The target was the bacterial addiction module toxin RelE.

Target sequence: MSSSRKIPAIFYRNESGSEPVREWLKTLDKADRQTVGEDIAYVQYKWPIGKPRVDHLRGPIWEVRSKIGNRIARVLFAVEESEMILLHAFVKKTQQTNPADIELATKRLKEWINGQSN

Starting binder sequence: GITALELSDKLHQLVEYYVAGDDRGAGEVMREMLSSREKYEAFVAYMKFMHRVIVGYQKRSGEPLPADDRATVEAIEKYLKLLQEAYRRSQ

Predicted structure:
Amino acid sequence: MSSSRKIPAIFYRNESGSEPVREWLKTLDKADRQTVGEDIAYVQYKWPIGKPRVDHLRGPIWEVRSKIGNRIARVLFAVEESEMILLHAFVKKTQQTNPADIELATKRLKEWINGQSN
Amino acid sequence: GITALELSDKLHQLVEYYVAGDDRGAGEVMREMLSSREKYEAFVAYMKFMHRVIVGYQKRSGEPLPADDRATVEAIEKYLKLLQEAYRRSQ
């Protein structure tokens, strides 16, 4: 029997109190938001998991991908102390996540760890 | 109120009882979830949500369900109806 218990998901929050991934999800139409949310929930339920929907990118940064129409939504996250921290999200048509996106997620994770908020 | 962690634990227990064929154990989980409207509504919503998450992920990935996910889907499909029937009778 595996440890199939759901880990909590936490939205990174910056100093102004904004949660970038939550705000990004609100920009999606209902069907796309539901798809992304379900894929995040599946990662929460099955963590740790890998391909095909989750890839390790660099250091502590992972990516869950969701097909939304003809586009790919990418949510960058880390798992710290059995919590899934949602750090950065975007839509790209390409197969690769840019280093700048990974660097932003990494910066946000360091801020979260150091302050347990922001 | 009942937390997401508690709901996850109860579904896990229900699935284990389903796999073991332990109807008494499954009945005990269901009776606990029937103890208040809040617990009942939350557990029904949670089971429906998890069913959608697992089945939706399978459809989008194209991969066969792992055995534990299949057991979860089967347990939900069996016990969701029974739970709802028991609640209706208790009204």

Every structure and binding outcome described here was predicted by computation rather than measured.

## Variant 1

The first variant changed the binder's V to A at position 53, in helix 3, and D to E at position 68, in helix 4. V53 had rested against target E38, A41 and Y42, while D68 formed a salt bridge with target K46. By the model, the variant was less likely to bind than the starting design, which remained the baseline. It could not be placed reliably on RelE, perhaps because alanine left a gap or the longer glutamate disturbed the charge pair.

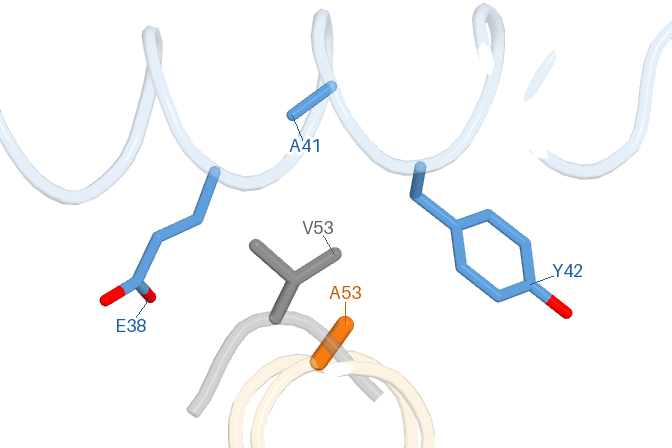
V to A at position 53, with the old side chain in gray, the new in orange, and target E38, A41 and Y42 in blue. Only one of the repeated predictions is pictured each time, with dashes for its possible hydrogen bonds; a bond that most other predictions lack is treated as absent in the text.

## Variant 2

D to E at position 9, in helix 1, was paired with Y to K at position 57, in helix 3. The aspartate had formed a salt bridge with target R5, and the tyrosine lay against target Y42 and R53. Binding was predicted to be less likely, and both substitutions were dropped. No dependable complex emerged; the loss of aromatic packing was one possible cause.

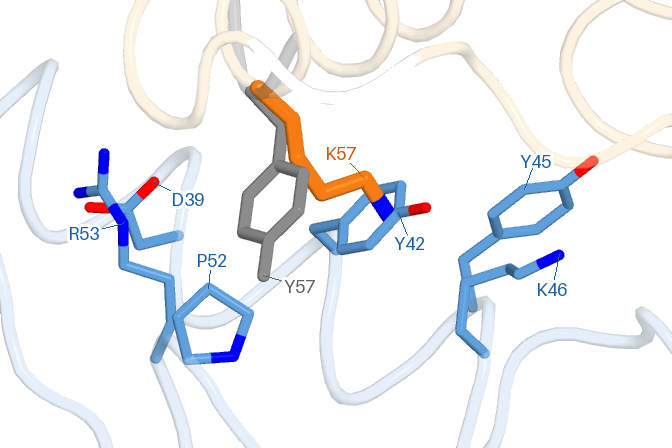
Y to K at position 57, overlaid on the baseline pose, near target Y42 and R53.

## Variant 3

A single substitution in helix 3, R to Y at position 52, replaced an arginine that lay against target E38 in a salt bridge. The model rated this variant less likely to bind, so the baseline stood. Its placement was uncertain, plausibly because a neutral ring could not replace the arginine's positive charge.

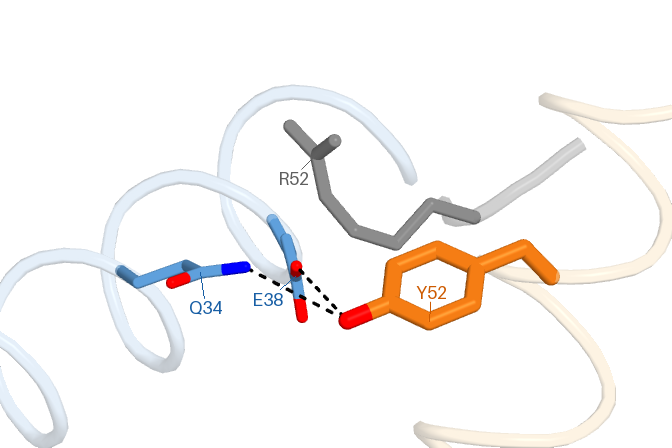
R to Y at position 52, beside target Q34 and E38.

## Variant 4

Y to K at position 57 returned, now with L to A at position 5, in helix 1. The tyrosine had touched target Y42 and R53, whereas the leucine had no consistent partner. This variant was less likely to bind, by the model, and was discarded. Its binding geometry was unresolved. Suspicion fell on the lysine, shared with variant 2 and potentially repelled by target R53, although it was never tested alone.

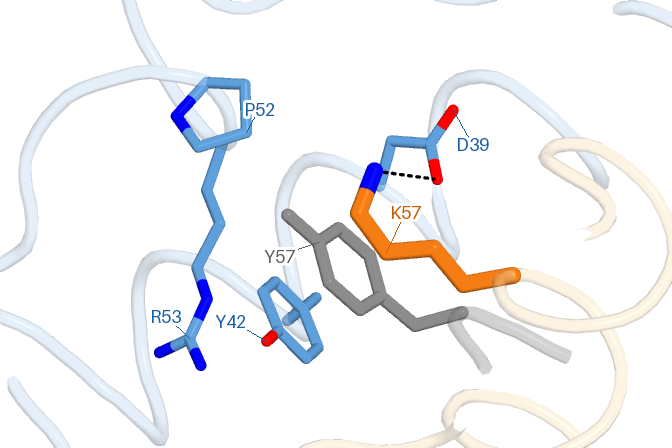
Y to K at position 57, with target D39, Y42, P52 and R53.

## Variant 5

Helix 4 received D to S at position 68 and D to M at position 69. Both aspartates had formed salt bridges with target K46, and D69 also leaned on and hydrogen-bonded to target Y42. The prediction made binding less likely, and the aspartates stayed. No reliable arrangement was found, as might follow from removing negative charge opposite a lysine.

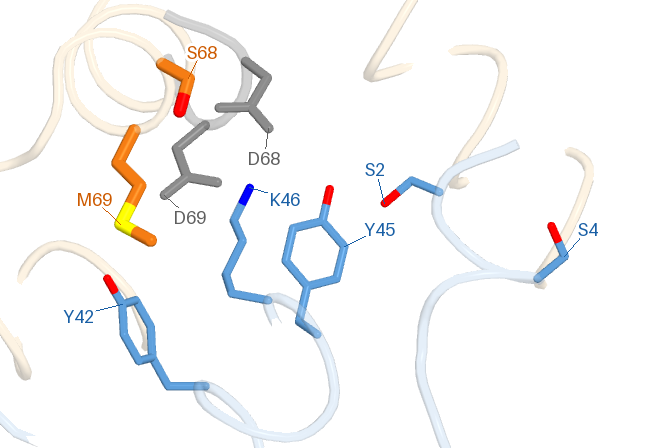
D to S at position 68 and D to M at position 69, near target Y42, Y45 and K46.

## Variant 6

R to Q at position 52 was combined with V to Y at position 53. Both original residues had contacted target E38, and the valine also met target A41 and Y42. The model judged binding less likely, leaving the baseline unchanged. The complex was poorly defined; lost charge or crowding by the bulky tyrosine could have been responsible.

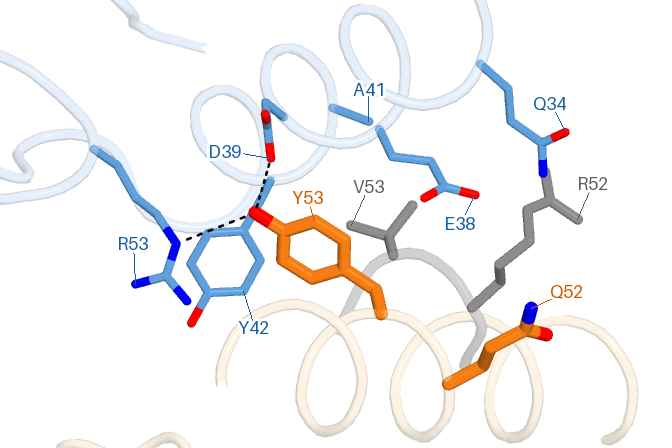
R to Q at position 52 and V to Y at position 53, near target E38, A41 and Y42.

## Variant 7

S to E at position 61, in helix 3, replaced a serine that only grazed target R53. By the model, this variant was more likely to bind, and it became the baseline.

The glutamate merely brushed target K67, but the binder shifted. In helix 1, L5 and S8 now met target K6, and L11 met target Y45. Meanwhile, binder V53, I54 and Y57 lost their packing with target A41, Y45 and Y42, respectively. The glutamate's own contacts did not explain the gain, which may have come from the greater involvement of helix 1.

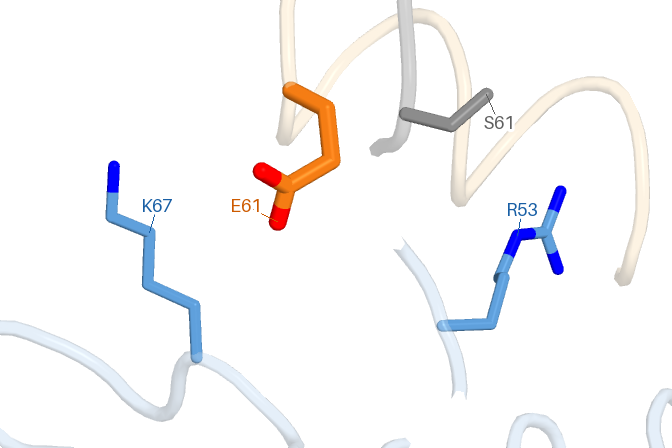
S to E at position 61, with target R53 and K67.

## Variant 8

L to P at position 11 accompanied D to S at position 68. The leucine had rested on target Y45, and the aspartate paired with target K46. Binding became far less likely in the model, and neither substitution was kept. The binder had no trustworthy placement. Proline may have distorted helix 1, while serine could not sustain a salt bridge.

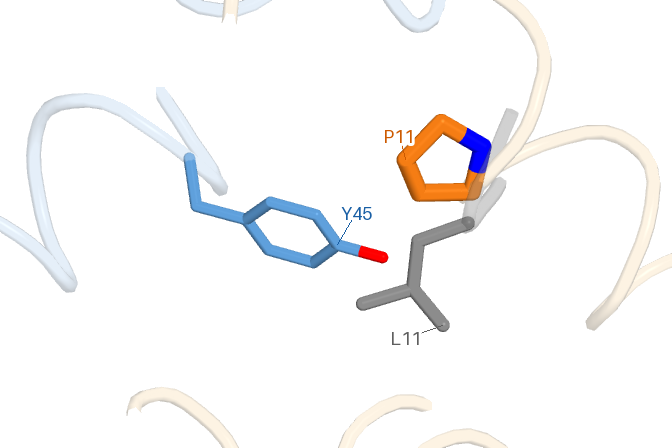
L to P at position 11, overlaid on the baseline pose, beside target Y45.

## Variant 9

Helix 3 received R to T at position 52 and E to P at position 61. The arginine had paired with target E38, and the glutamate lightly touched target K67. Predicted to be far less likely to bind, the variant was set aside. Its orientation on RelE was unresolved, possibly reflecting the missing charge, backbone strain from proline, or both.

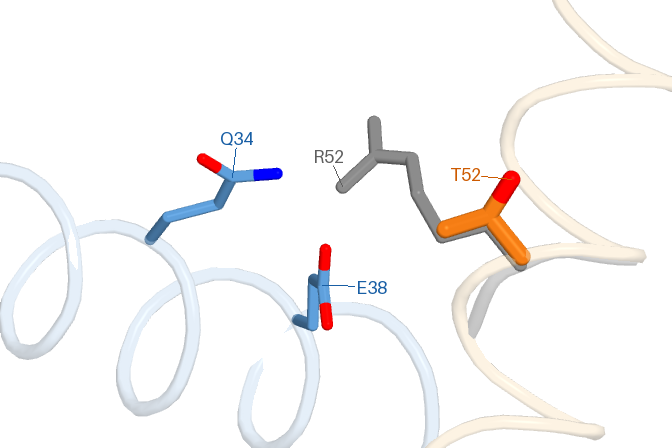
R to T at position 52, overlaid on the baseline pose, near target Q34 and E38.

## Variant 10

D to H at position 9 was tested with R to N at position 60. The aspartate had only skimmed target S4 and R5, but the arginine, in helix 3, lay against target T35 and formed salt bridges with target E38 and D39. The model found binding far less likely, and the baseline held. No clear complex formed. A short, neutral asparagine probably suited this acidic patch poorly, though the histidine may also have contributed.

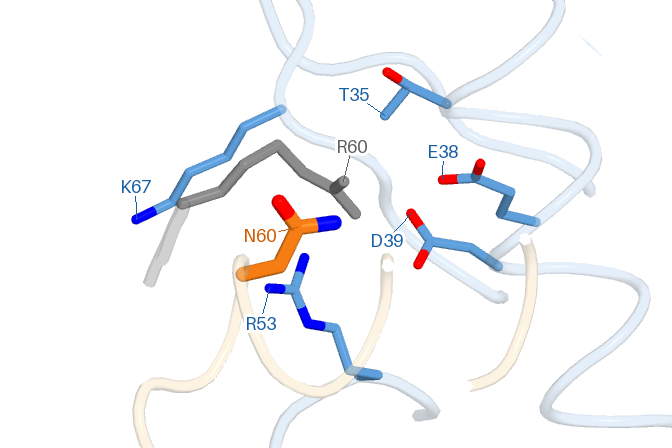
R to N at position 60, near target T35, E38 and D39.

## Variant 11

L to V at position 5 and L to Q at position 11 replaced leucines touching target K6 and Y45, respectively. By the model, the variant was about as likely to bind as the baseline, which was retained.

Neither new residue held a consistent contact, and the binder moved. Binder S8 left target K6, and binder H12 exchanged its packing with target Y45 for target S3. Binder V53 and I54 regained target A41 and Y45, respectively, which may have offset the losses.

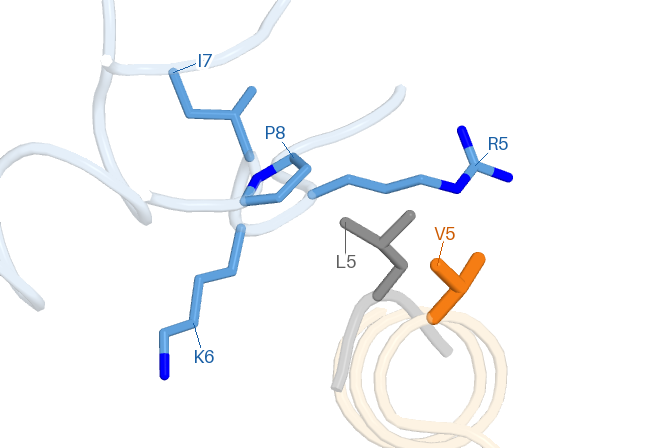
L to V at position 5, with target R5, K6, I7 and P8.

## Variant 12

Helix 1 received D to W at position 9 and L to F at position 11. The aspartate had made glancing contact with target S4 and R5, and the leucine lay on target Y45. The pair left the binder far less likely to bind, by the model, and was dropped. Placement was unreliable, perhaps because the larger rings crowded this side of the interface.

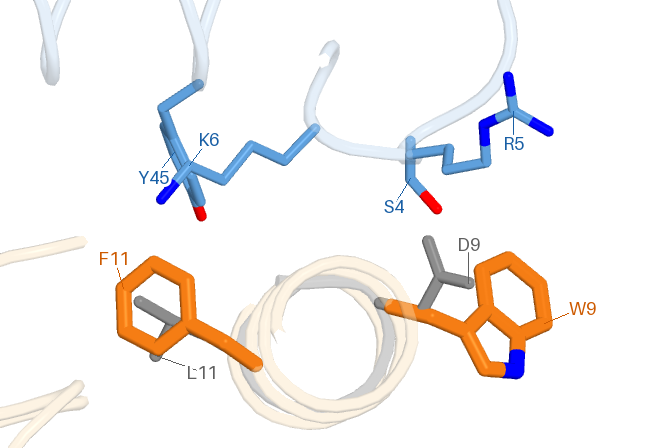
D to W at position 9 and L to F at position 11, overlaid on the baseline pose, near target S4, R5 and Y45.

## Variant 13

Y to F at position 57 was joined by T to D at position 72, in helix 4. The tyrosine had rested against target R53, while the threonine scarcely reached target Y45. The model rated binding more likely, and both substitutions entered the baseline.

F57 preserved the contact with target R53, suggesting that the hydroxyl was dispensable. D72 gained a hydrogen bond to target Y45 and a salt bridge with target K46. These offered a plausible explanation, although neither substitution was isolated.

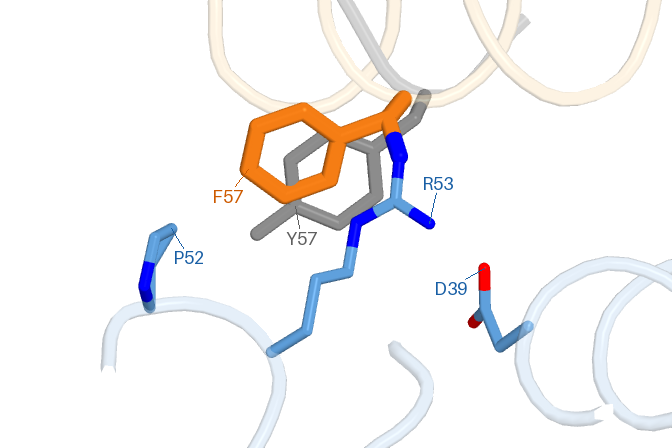
Y to F at position 57, with target D39, P52 and R53.

## Variant 14

E to K at position 61 came with D to Q at position 72. The glutamate had no stable partner in this baseline, whereas the aspartate engaged target Y45 and K46. Binding was less likely according to the model, and the variant was not kept.

K61 lay against target R53 but approached the like charge of target R65, and Q72 made only a hydrogen bond to target K46. Helix 3 gained packing, while binder L5 and S8 lost target K6. Repulsion and the missing salt bridge may both have mattered.

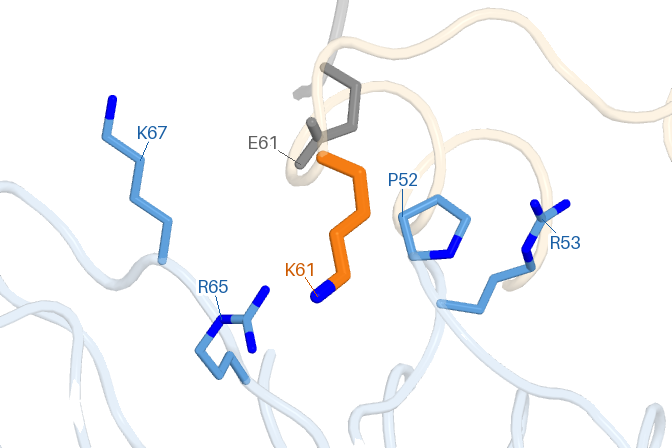
E to K at position 61, near target R53, R65 and K67.

## Variant 15

R to Y at position 52 was combined with D to T at position 69. The arginine had paired with target E38, and the aspartate engaged target Y42 and K46. The model scored the variant as far less likely to bind, so it was discarded. No credible complex emerged, consistent with the loss of charge pairs on both helices.

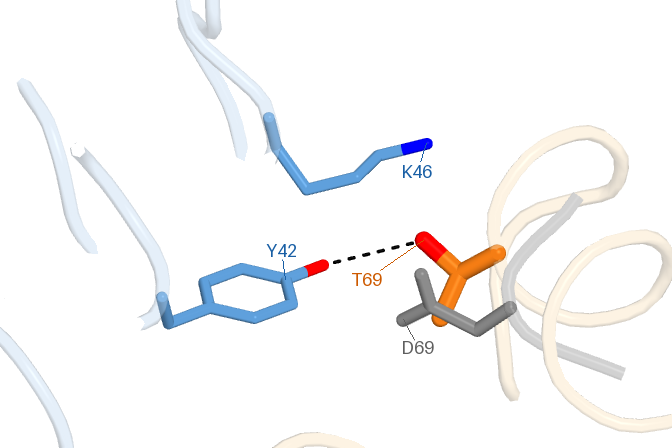
D to T at position 69, beside target Y42 and K46.

## Variant 16

D to S at position 9 accompanied L to V at position 11. The aspartate had hydrogen-bonded to the backbone of target S4 and R5, and the leucine touched target Y45. By the model, binding was less likely, and the baseline stayed. V11 still reached target Y45, but S9 had no lasting contact, and binder D72 lost its hydrogen bond to that tyrosine. Serine may have been too short to hold the target's N-terminal loop.

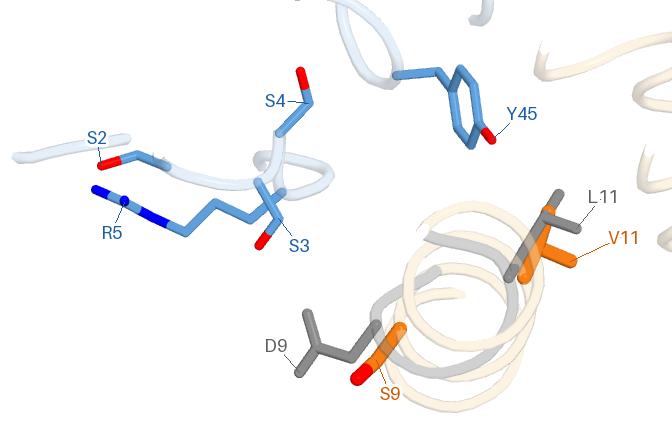
D to S at position 9 and L to V at position 11, near target S4, R5 and Y45.

## Variant 17

H to E at position 12, in helix 1, was paired with Y to E at position 46, in helix 3. The histidine had touched target R5 and Y45, hydrogen-bonding to the latter's backbone; the binder's tyrosine only grazed target K6 and Y45. The variant was predicted less likely to bind and was dropped.

E12 kept only target R5, while E46 hydrogen-bonded to target Y45. Binder F49 and R52 gained packing, but binder L5, S8 and L11 lost theirs, suggesting that helix 1 had loosened.

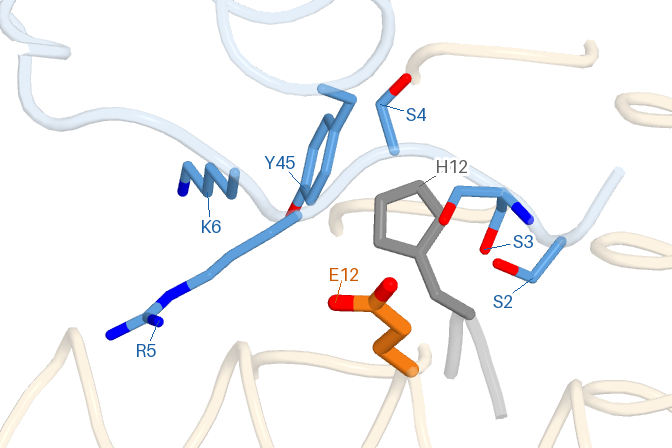
H to E at position 12, near target R5, K6 and Y45.

## Variant 18

E to D at position 16, in helix 1, was combined with E to R at position 61. E16 had formed a salt bridge with target R5, and E61 lacked a consistent partner. The model found this variant far more likely to bind, and it became the baseline.

D16 kept the salt bridge, while R61 paired with target D39 and hydrogen-bonded to the backbone of target R65. Binder R52, I54 and Q58 gained contacts with target E38, Y45 and Y42, respectively, although binder D72 lost its hydrogen bond to target Y45. Arginine's long reach and branched, hydrogen-donating tip probably allowed links that lysine had not made, but its effect was not separated from that of D16.

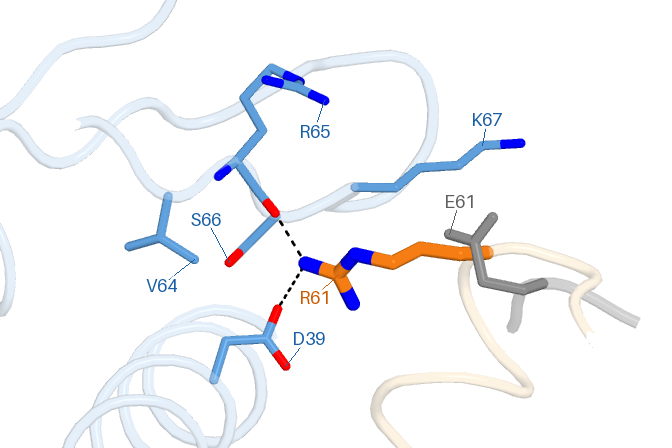
E to R at position 61, near target D39, V64, R65 and S66.

## Variant 19

L to E at position 5 was tested with R to D at position 61. The leucine had lain against target K6, and the arginine linked target D39 and R65. Binding became far less likely, by the model, and the baseline was retained.

E5 met target S4 instead, D61 only brushed target R53 and K67, and binder R52, V53 and I54 each lost packing. Since glutamate had earlier been helpful at position 61, losing arginine's interactions seemed a better explanation than negative charge alone, though E5 may have contributed.

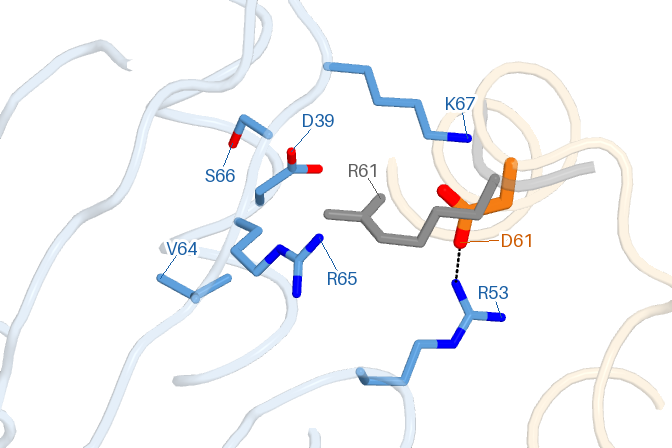
R to D at position 61, near target D39, R53, R65 and K67.

## The final design and the preferences of RelE

Variant 18 was the best design overall and was far more likely to bind than the start, by the model. It carried E to D at position 16, Y to F at position 57, S to R at position 61 and T to D at position 72, and its interface was predicted with confidence.

Final binder sequence: GITALELSDKLHQLVDYYVAGDDRGAGEVMREMLSSREKYEAFVAYMKFMHRVIVGFQKRRGEPLPADDRADVEAIEKYLKLLQEAYRRSQ

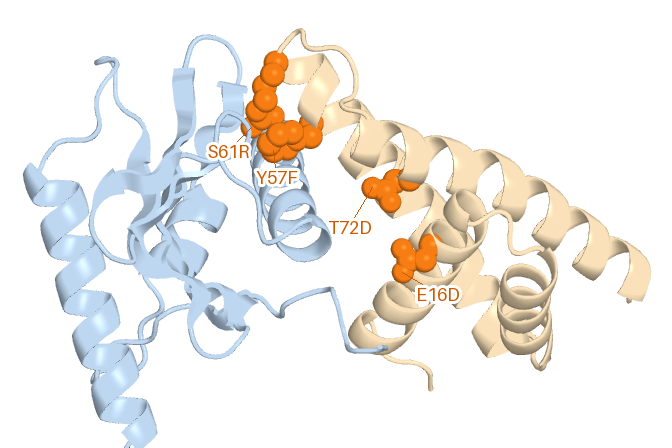
The final complex, with RelE in pale blue, the binder in pale orange and side chains that differ from the start as orange spheres.

The predictions favored a nonpolar center on binder helix 3, with F49, M50, V53 and I54 covering target A41, Y42 and Y45, and an aromatic ring at position 57 against target R53. Complementary charges surrounded it. Binder arginines at positions 52, 60 and 61 met target E38 and D39, while binder aspartates at positions 68, 69 and 72 met the basic patch of target K46 and R53. On helix 1, the favored D9, H12 and D16 held the target's N-terminal loop, whereas positions 5 and 11 tolerated valine and glutamine together.

The predictions disfavored removing these charge pairs, with the clearest evidence at binder position 52, which was changed alone. Paired substitutions argued more tentatively against proline in the contacting helices, lysine at position 57, a much smaller or larger residue at position 53, and bulky rings at positions 9 and 11.